The target is a copper amine oxidase N-terminal domain-containing protein from Schinkia azotoformans.

Target sequence: ITTDKEDYYLIEDPLRTVYVNNDKVTFSRNPVIAKDYTFVPYKLTFLIFGLNAEWDKGNNKIIAIKDEQRLEIEIGSNIAYYNNKEIEMEVPAQVMDSEVIVPIEWISKLFNKTVDKEIGTNSVYITL

Starting nanobody, numbered sequentially along the chain: EVQLVESGGGLVQAGGSLRLSCVASGISIADHVMAWYRQPPGNERDWVATIIKRNLQYADSVKGRFTVSRDNAKNTLYLQMNSLEPEDTATYYCWDHDVDIWGQGTLVTVSS

Co-folded model of the target and the binder:
Amino acid sequence: ITTDKEDYYLIEDPLRTVYVNNDKVTFSRNPVIAKDYTFVPYKLTFLIFGLNAEWDKGNNKIIAIKDEQRLEIEIGSNIAYYNNKEIEMEVPAQVMDSEVIVPIEWISKLFNKTVDKEIGTNSVYITL
Amino acid sequence: EVQLVESGGGLVQAGGSLRLSCVASGISIADHVMAWYRQPPGNERDWVATIIKRNLQYADSVKGRFTVSRDNAKNTLYLQMNSLEPEDTATYYCWDHDVDIWGQGTLVTVSS
């Protein structure tokens, strides 16, 4: 898979689990791992942080909104816009099996939430 | 057949309260990620609240006034709406993320 900056090797990891405030959260597909990031479907990911997200297929981006907060992610690109300010995503969002998957750890940190990983499984614990 | 059916909408005076219900049939919603949305007349559908197990999230415009809850025994999602304002006037929709199904909506009208 090719991005604007580098190729990434994507690996499904059915054992990696996402927890939110210690509750297991089940996504519609197995997480996909790249560059130490856990990629999961975008819509539930943003709902975890209280944002309503839509896939604008015509402009190839995800737009996530909560009241006055706005995040625009260009799919396949390291470029995003947070409240109209350009920011860099270390790893870009991807389309896989007709679904947009996003790096949940990066998004968690953008919203200033604590992320811990379990030794052994690398399961992701997000504290809201 | 899987269905979500909202009820409990109606006309209410500003400052009043309503409790919306979303009854599921054909599936259990017990561990599902679910949300309430609303569509004000002539506007796009807006997110209102989400329930992810014990994690509850609310739009800032309703935080402190609305409460989402779930009764697993009745297979029903609720939205308790207090201190209603005219700006809350909308059709309210229940959405089940896990099966990607919407209800038909229930109209809430808040009068001055």

None of these binders was made or assayed, so every structure and outcome is a prediction.

## Design 1: I52T/N55S

In the binder's CDR2 loop, Ile52 rests against target Ile48, while Asn55 grazes target Val20, Asn21, Ile48 and Leu128. What happens with small hydroxyl-bearing residues at both positions?

Result: The design badly underperforms the starting nanobody, our first incumbent, in silico. No reliable binding pose emerges, perhaps because threonine offers target Ile48 less hydrophobic surface.

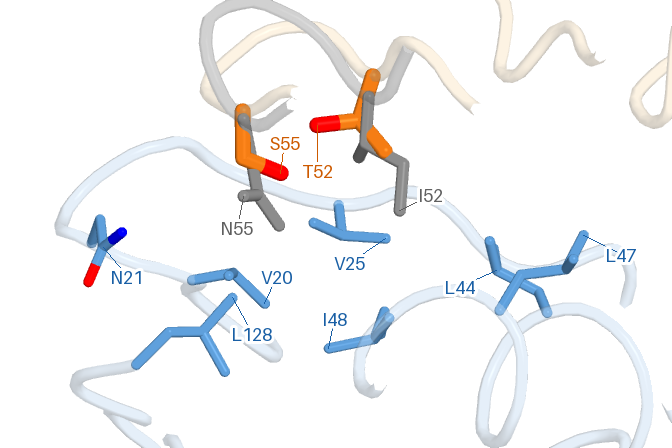
N55S and I52T overlaid on the earlier pose near target Asn21 and Ile48, with old side chains gray, new ones orange and target residues blue. In every panel, a dashed line is a polar contact in that particular model; the text goes by what most predictions agree on, which may be fewer bonds.

## Design 2: N55K/A59M

Binder Asn55 sits loosely by target Asn21, and Ala59, also in CDR2, just reaches target Asp67. How do longer side chains fare?

Result: They are far inferior by the score, and the binder's placement is uncertain. Lysine may fit poorly at 55, though this pair cannot isolate it.

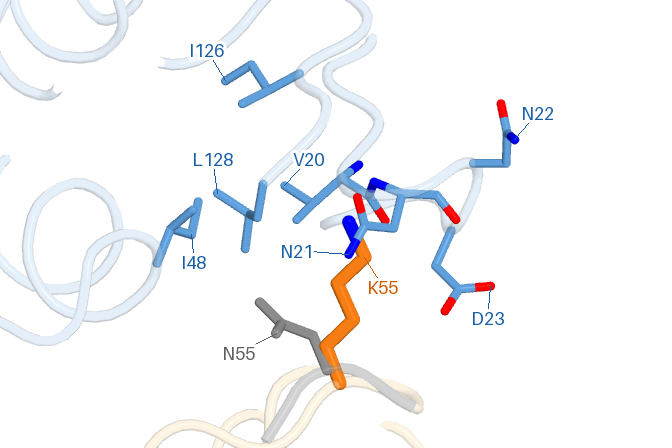
N55K overlaid on the earlier pose near target Val20, Asn21 and Leu128.

## Design 3: V33L/Y58D

Binder Val33 in CDR1 leans on target Leu44, and Tyr58 in CDR2 brushes target Lys66. What if the first grows and the second turns acidic?

Result: The design underperforms heavily in silico, with no dependable pose. Crowding near target Leu44 and losing the aromatic ring are both possible causes.

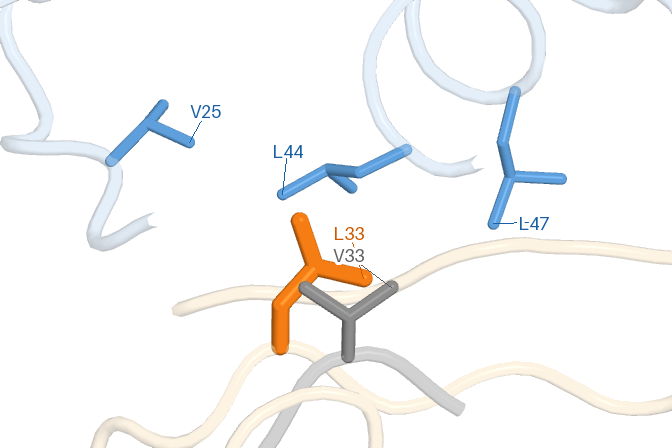
V33L beside target Val25, Leu44 and Leu47.

## Design 4: I52F/H97F

Binder Ile52 contacts target Ile48, and His97 in CDR3 contacts target Leu44, both helix residues. What does phenylalanine do in their place?

Result: The design roughly ties by the score, so the incumbent stays. Binder Phe97 spans target Lys43, Leu44 and Leu47, while Phe52 turns to target Asp23 and Val25. Binder Trp47 loses target Asn52, and binder Gln57 loses its hydrogen bond to the target backbone, so gains and losses may cancel.

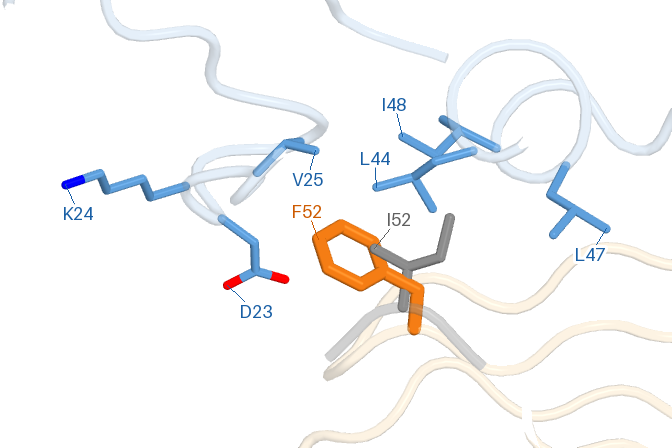
I52F among target Asp23, Val25 and Ile48.

## Design 5: A59N/W95Q

Binder Trp95 in CDR3 lies against target Lys43 and Leu47, and Ala59 skims target Asp67. Can polar amides take over?

Result: By the score, the design is far inferior. It has no trustworthy pose, plausibly because glutamine cannot replace tryptophan's broad nonpolar face.

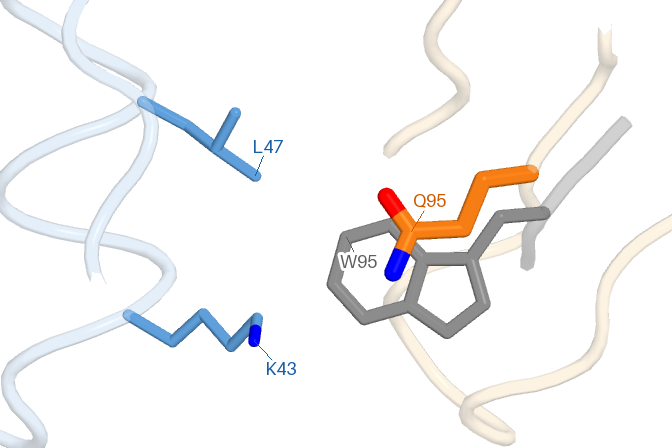
W95Q next to target Lys43 and Leu47.

## Design 6: Y58A/W95Y

Suppose binder Trp95, against target Lys43 and Leu47, becomes a smaller aromatic, while Tyr58, lightly touching target Lys66, loses its ring. What follows?

Result: The pair underperforms by a wide margin in silico and yields no clear pose. Either original ring could be supporting the interface.

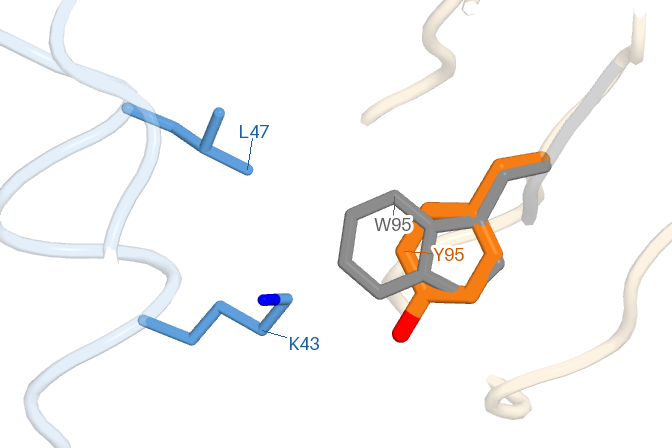
W95Y overlaid on the earlier pose by target Lys43 and Leu47.

## Design 7: A59R/H97M

Binder Ala59 hardly reaches target Asp67, and His97 meets target Leu44. What do a long cation and a flexible hydrophobe change?

Result: This design outperforms the start in silico and becomes the incumbent. Binder Arg59 forms a salt bridge with target Asp67, and Met97 spreads across target Lys43, Leu44 and Leu47. Charge pairing, wider helix coverage or both could explain the gain.

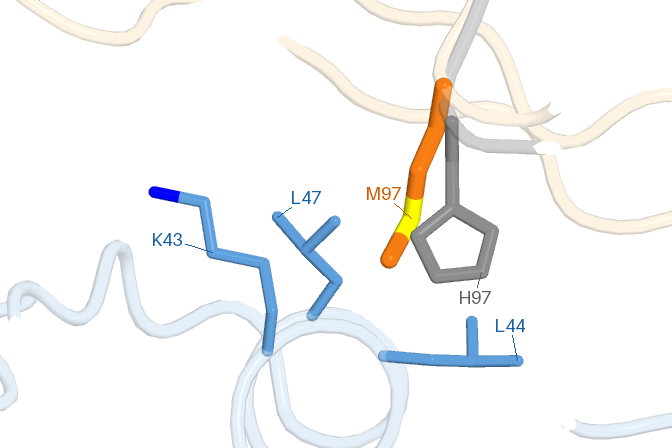
H97M beside target Lys43, Leu44 and Leu47.

## Design 8: R54S/Q57R

In CDR2, binder Arg54 makes a salt bridge with target Asp23. Binder Gln57 hydrogen-bonds to the backbone of target Ile48 and touches target Gly50. What if the arginine moves from 54 to 57?

Result: The design is far inferior to the incumbent by the score, with no settled pose. It probably disrupts two polar anchors at once.

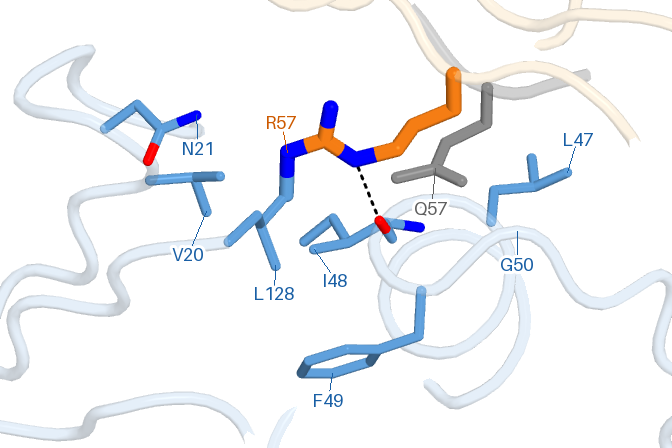
Q57R near target Ile48, Phe49 and Gly50.

## Design 9: R54S/R59A

Binder Arg54 and Arg59 pair with target Asp23 and Asp67, respectively. How does the binder fare without either charge?

Result: It underperforms in silico. Binder Ser54 still hydrogen-bonds to target Asp23, but Ala59 makes no lasting contact, so the lost salt bridges are the likely cost. Because serine permits a pose here, Q57R looks the larger problem in Design 8.

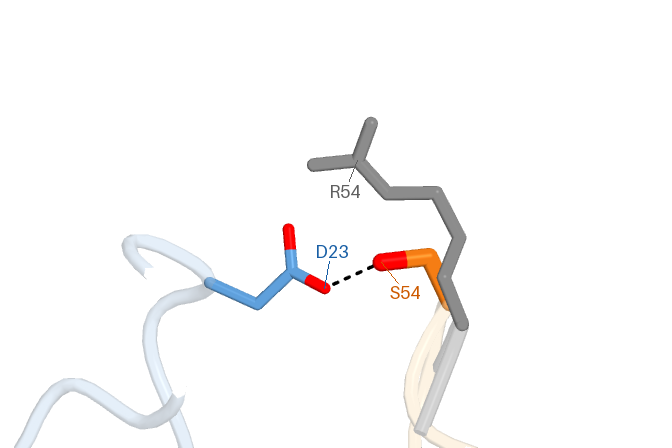
R54S facing target Asp23.

## Design 10: I52F/Q57L

In the incumbent, Ile52 nestles among target Leu44, Leu47 and Ile48, and Gln57 bonds to the backbone of target Ile48. What about a ring at 52 and a nonpolar residue at 57?

Result: The design is much inferior by the score and cannot be placed reliably. Phe52 was tolerated in Design 4, so suspicion falls on leucine, whose side chain cannot hydrogen-bond.

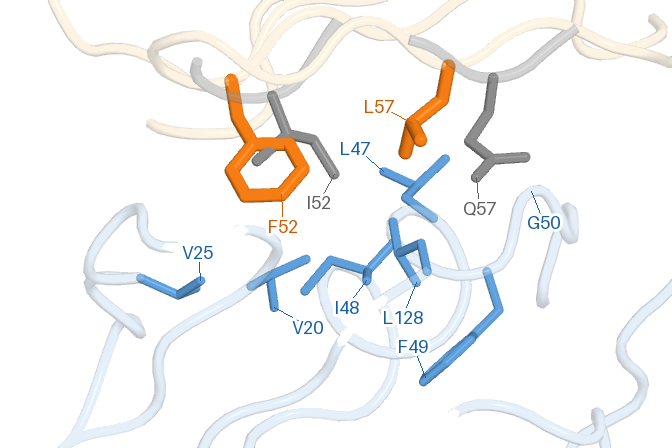
Q57L and I52F around target Leu47, Ile48 and Gly50.

## Design 11: T50P/R59K

Binder Thr50 in CDR2 grazes target Leu47, and Arg59 pairs with target Asp67. How do proline and lysine compare?

Result: They underperform sharply in silico, leaving the pose unresolved. Lysine keeps the charge, so the likelier cause is proline, which constrains the backbone and removes its hydrogen-bond donor.

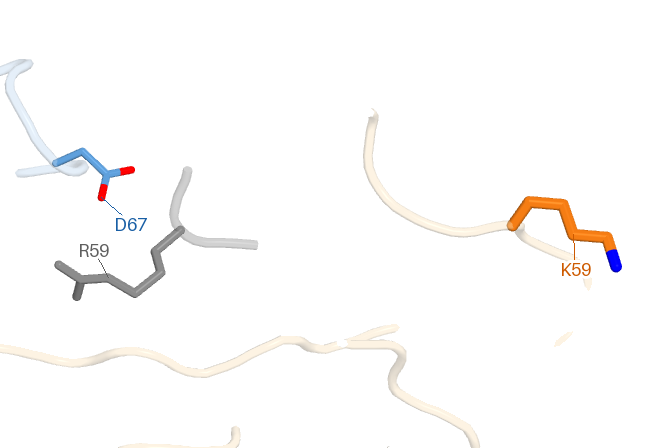
R59K overlaid on the earlier pose by target Asp67.

## Design 12: R54I/N55D

Binder Arg54 pairs with target Asp23, while the incumbent's Asn55 hydrogen-bonds to target Asn21 and the backbone of target Val20. What if this loop becomes more negative?

Result: The design is far inferior by the score, without a credible pose. Removing a cation and adding an anion near target Asp23 may turn attraction into repulsion.

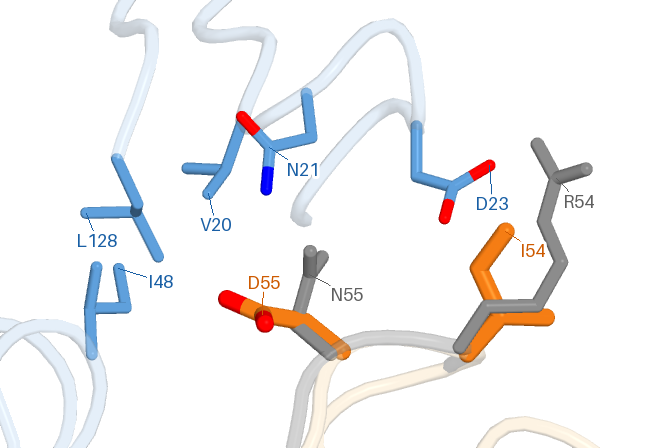
N55D and R54I overlaid on the earlier pose near target Val20, Asn21 and Asp23.

## Design 13: N55T

Binder Asn55 bonds to target Asn21 and the backbone of target Val20. What does threonine alone do here?

Result: It is superior by the score, and N55T joins A59R/H97M in the incumbent. Binder Thr55 keeps only the bond to target Asn21. The contacts do not explain the gain, though the branched side chain might suit the loop's shape.

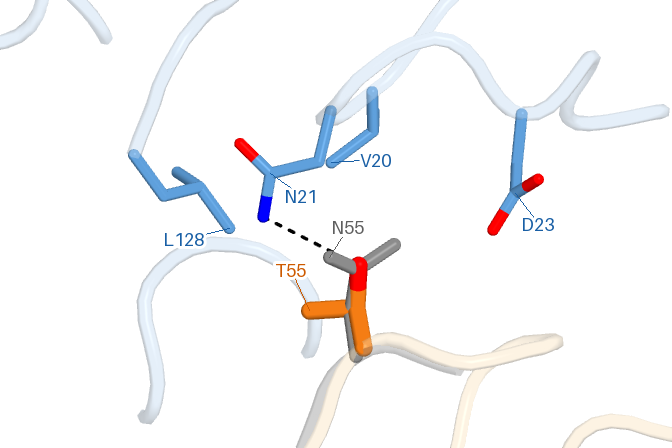
N55T beside target Val20 and Asn21.

## Design 14: V33N/T50F

Binder Val33 rests on target Leu44, and Thr50 brushes target Leu47. What comes of making one polar and the other bulky?

Result: The design greatly underperforms in silico. Binder Phe50 meets target Leu47, but the pose shifts, leaving Asn33 skimming target Val25 and Thr26. Despite new contacts elsewhere, binder Tyr37 loses target Asn52 and binder Ile52 loses target Ile48. Added bulk or lost hydrophobicity may displace the binder.

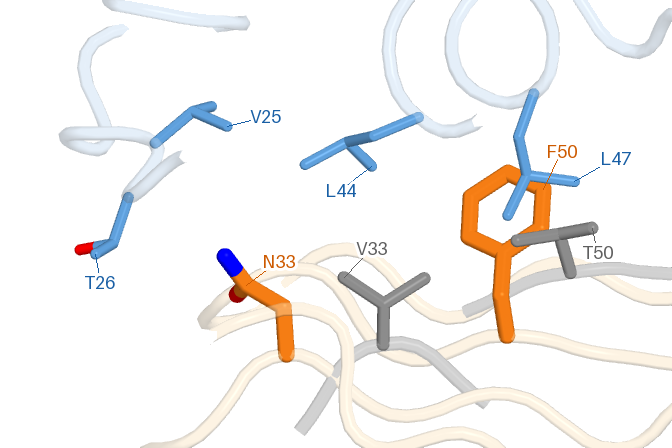
V33N and T50F near target Val25, Thr26, Leu44 and Leu47.

## Design 15: T50A/R59M

Binder Thr50 has only a glancing contact with target Leu47, while Arg59 holds its salt bridge to target Asp67. What if both become nonpolar?

Result: The design outperforms the incumbent in silico and replaces it. Binder Ala50 and framework Trp47 both settle against target Leu47, while Met59 merely grazes target Asp67. The smaller alanine may allow a closer fit that outweighs the lost salt bridge.

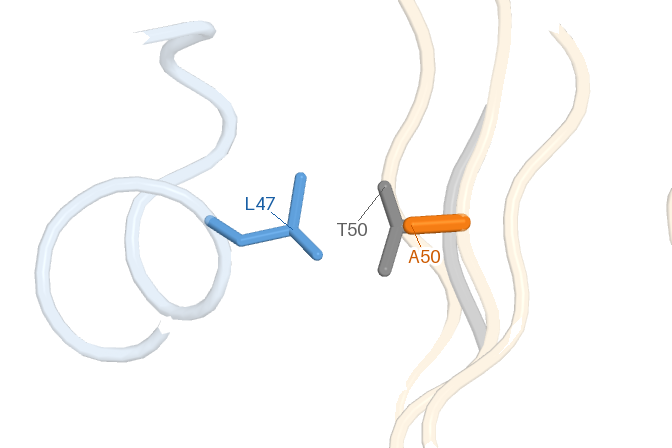
T50A next to target Leu47.

## Design 16: A50T/Y58I

Binder Ala50 now sits against target Leu47, with Tyr58 on the fringe of target Lys66. What happens when threonine returns, alongside isoleucine at 58?

Result: The pair is far inferior by the score. Binder Thr50 scarcely reaches target Leu47, binder Ile52 loses it, and Ile58 still just brushes target Lys66. This supports alanine at 50, although losing the tyrosine may also matter.

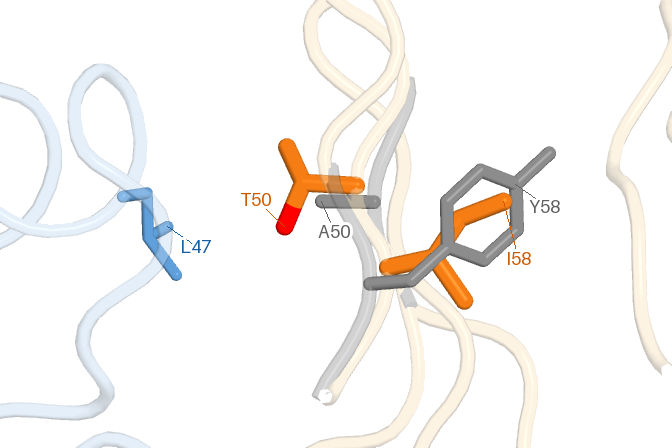
A50T and Y58I with target Leu47.

## Design 17: Q57Y/M97D

Binder Gln57 engages target Ile48 and Gly50, while Met97 covers target Lys43 and Leu44. How do a ring at 57 and an acid beside that lysine perform?

Result: They underperform severely in silico. Binder Asp97 forms a salt bridge with target Lys43, but in a different pose, contacting target Leu47 and Asn52 and nearing the target's like-charged Glu54. Binder Tyr57 lands on target Ser28 and Leu44. The new bridge apparently cannot compensate for the original fit.

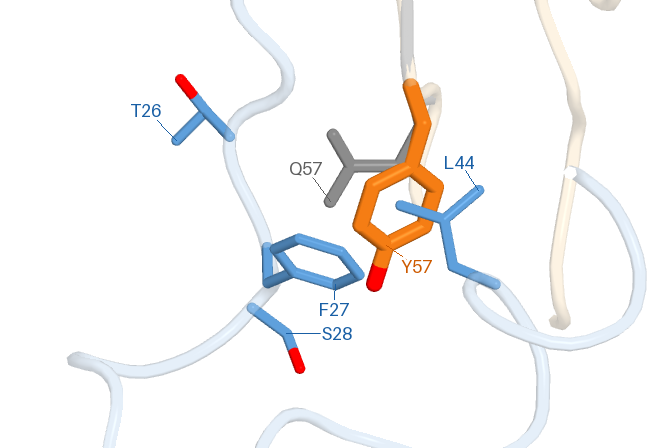
Q57Y near target Ser28 and Leu44, with the old binder overlaid on the new pose.

## Design 18: R54G/M97T

Binder Arg54 holds target Asp23 through both side chain and backbone, and Met97 lies over target Lys43 and Leu44. What does shortening both do?

Result: By the score, this design is far inferior. The binder adopts another pose, where Gly54 has no consistent contact and Thr97 makes a backbone hydrogen bond with target Asn52. Both original side chains may help set the orientation.

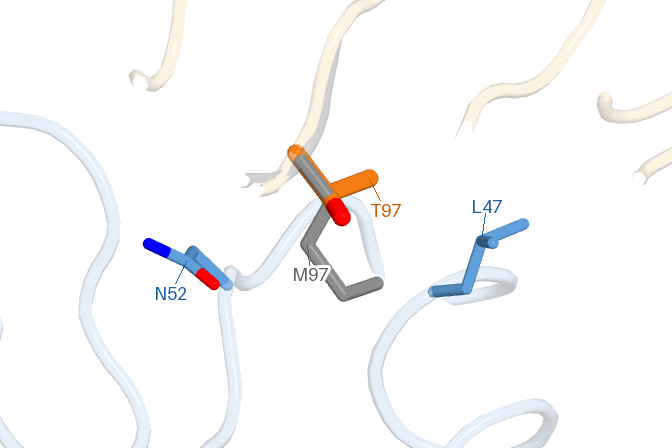
M97T near target Leu47 and Asn52, with the old binder overlaid on the new pose.

## What the predictions favor

The best overall is Design 15, which carries T50A/N55T/A59M/H97M and far outperforms the start in silico, with a confidently predicted interface.

Final sequence: EVQLVESGGGLVQAGGSLRLSCVASGISIADHVMAWYRQPPGNERDWVAAIIKRTLQYMDSVKGRFTVSRDNAKNTLYLQMNSLEPEDTATYYCWDMDVDIWGQGTLVTVSS

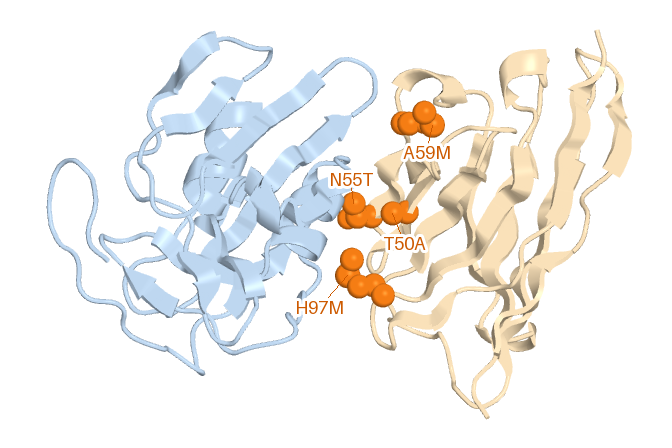
The final complex, with the target pale blue, the binder pale orange and side chains that differ from the start as orange spheres.

The predictions favor close hydrophobic coverage of the target helix bearing Lys43, Leu44, Leu47 and Ile48. The binder supplies it with compact Val33 and Ala50, branched Ile52, flexible Met97 and the broad rings of Trp47 and Trp95.

Polar anchors surround that patch. Binder Arg54 pairs with target Asp23, while Lys53 and Gln57 hydrogen-bond to the target backbone at Lys24 and Ile48. In the binder's framework, Tyr37 bonds to target Asn52, and Asp60 engages target Lys66 and Asp67. Threonine at binder position 55 is the only individually isolated gain, whereas a salt bridge from 59 appears optional.

The warnings come from paired edits, so they are less certain. The predictions disfavor binders with proline or bulk at 50, a charge at 55 or a short polar residue at 97, along with those that replace Val33, Arg54, Gln57, Tyr58 or Trp95.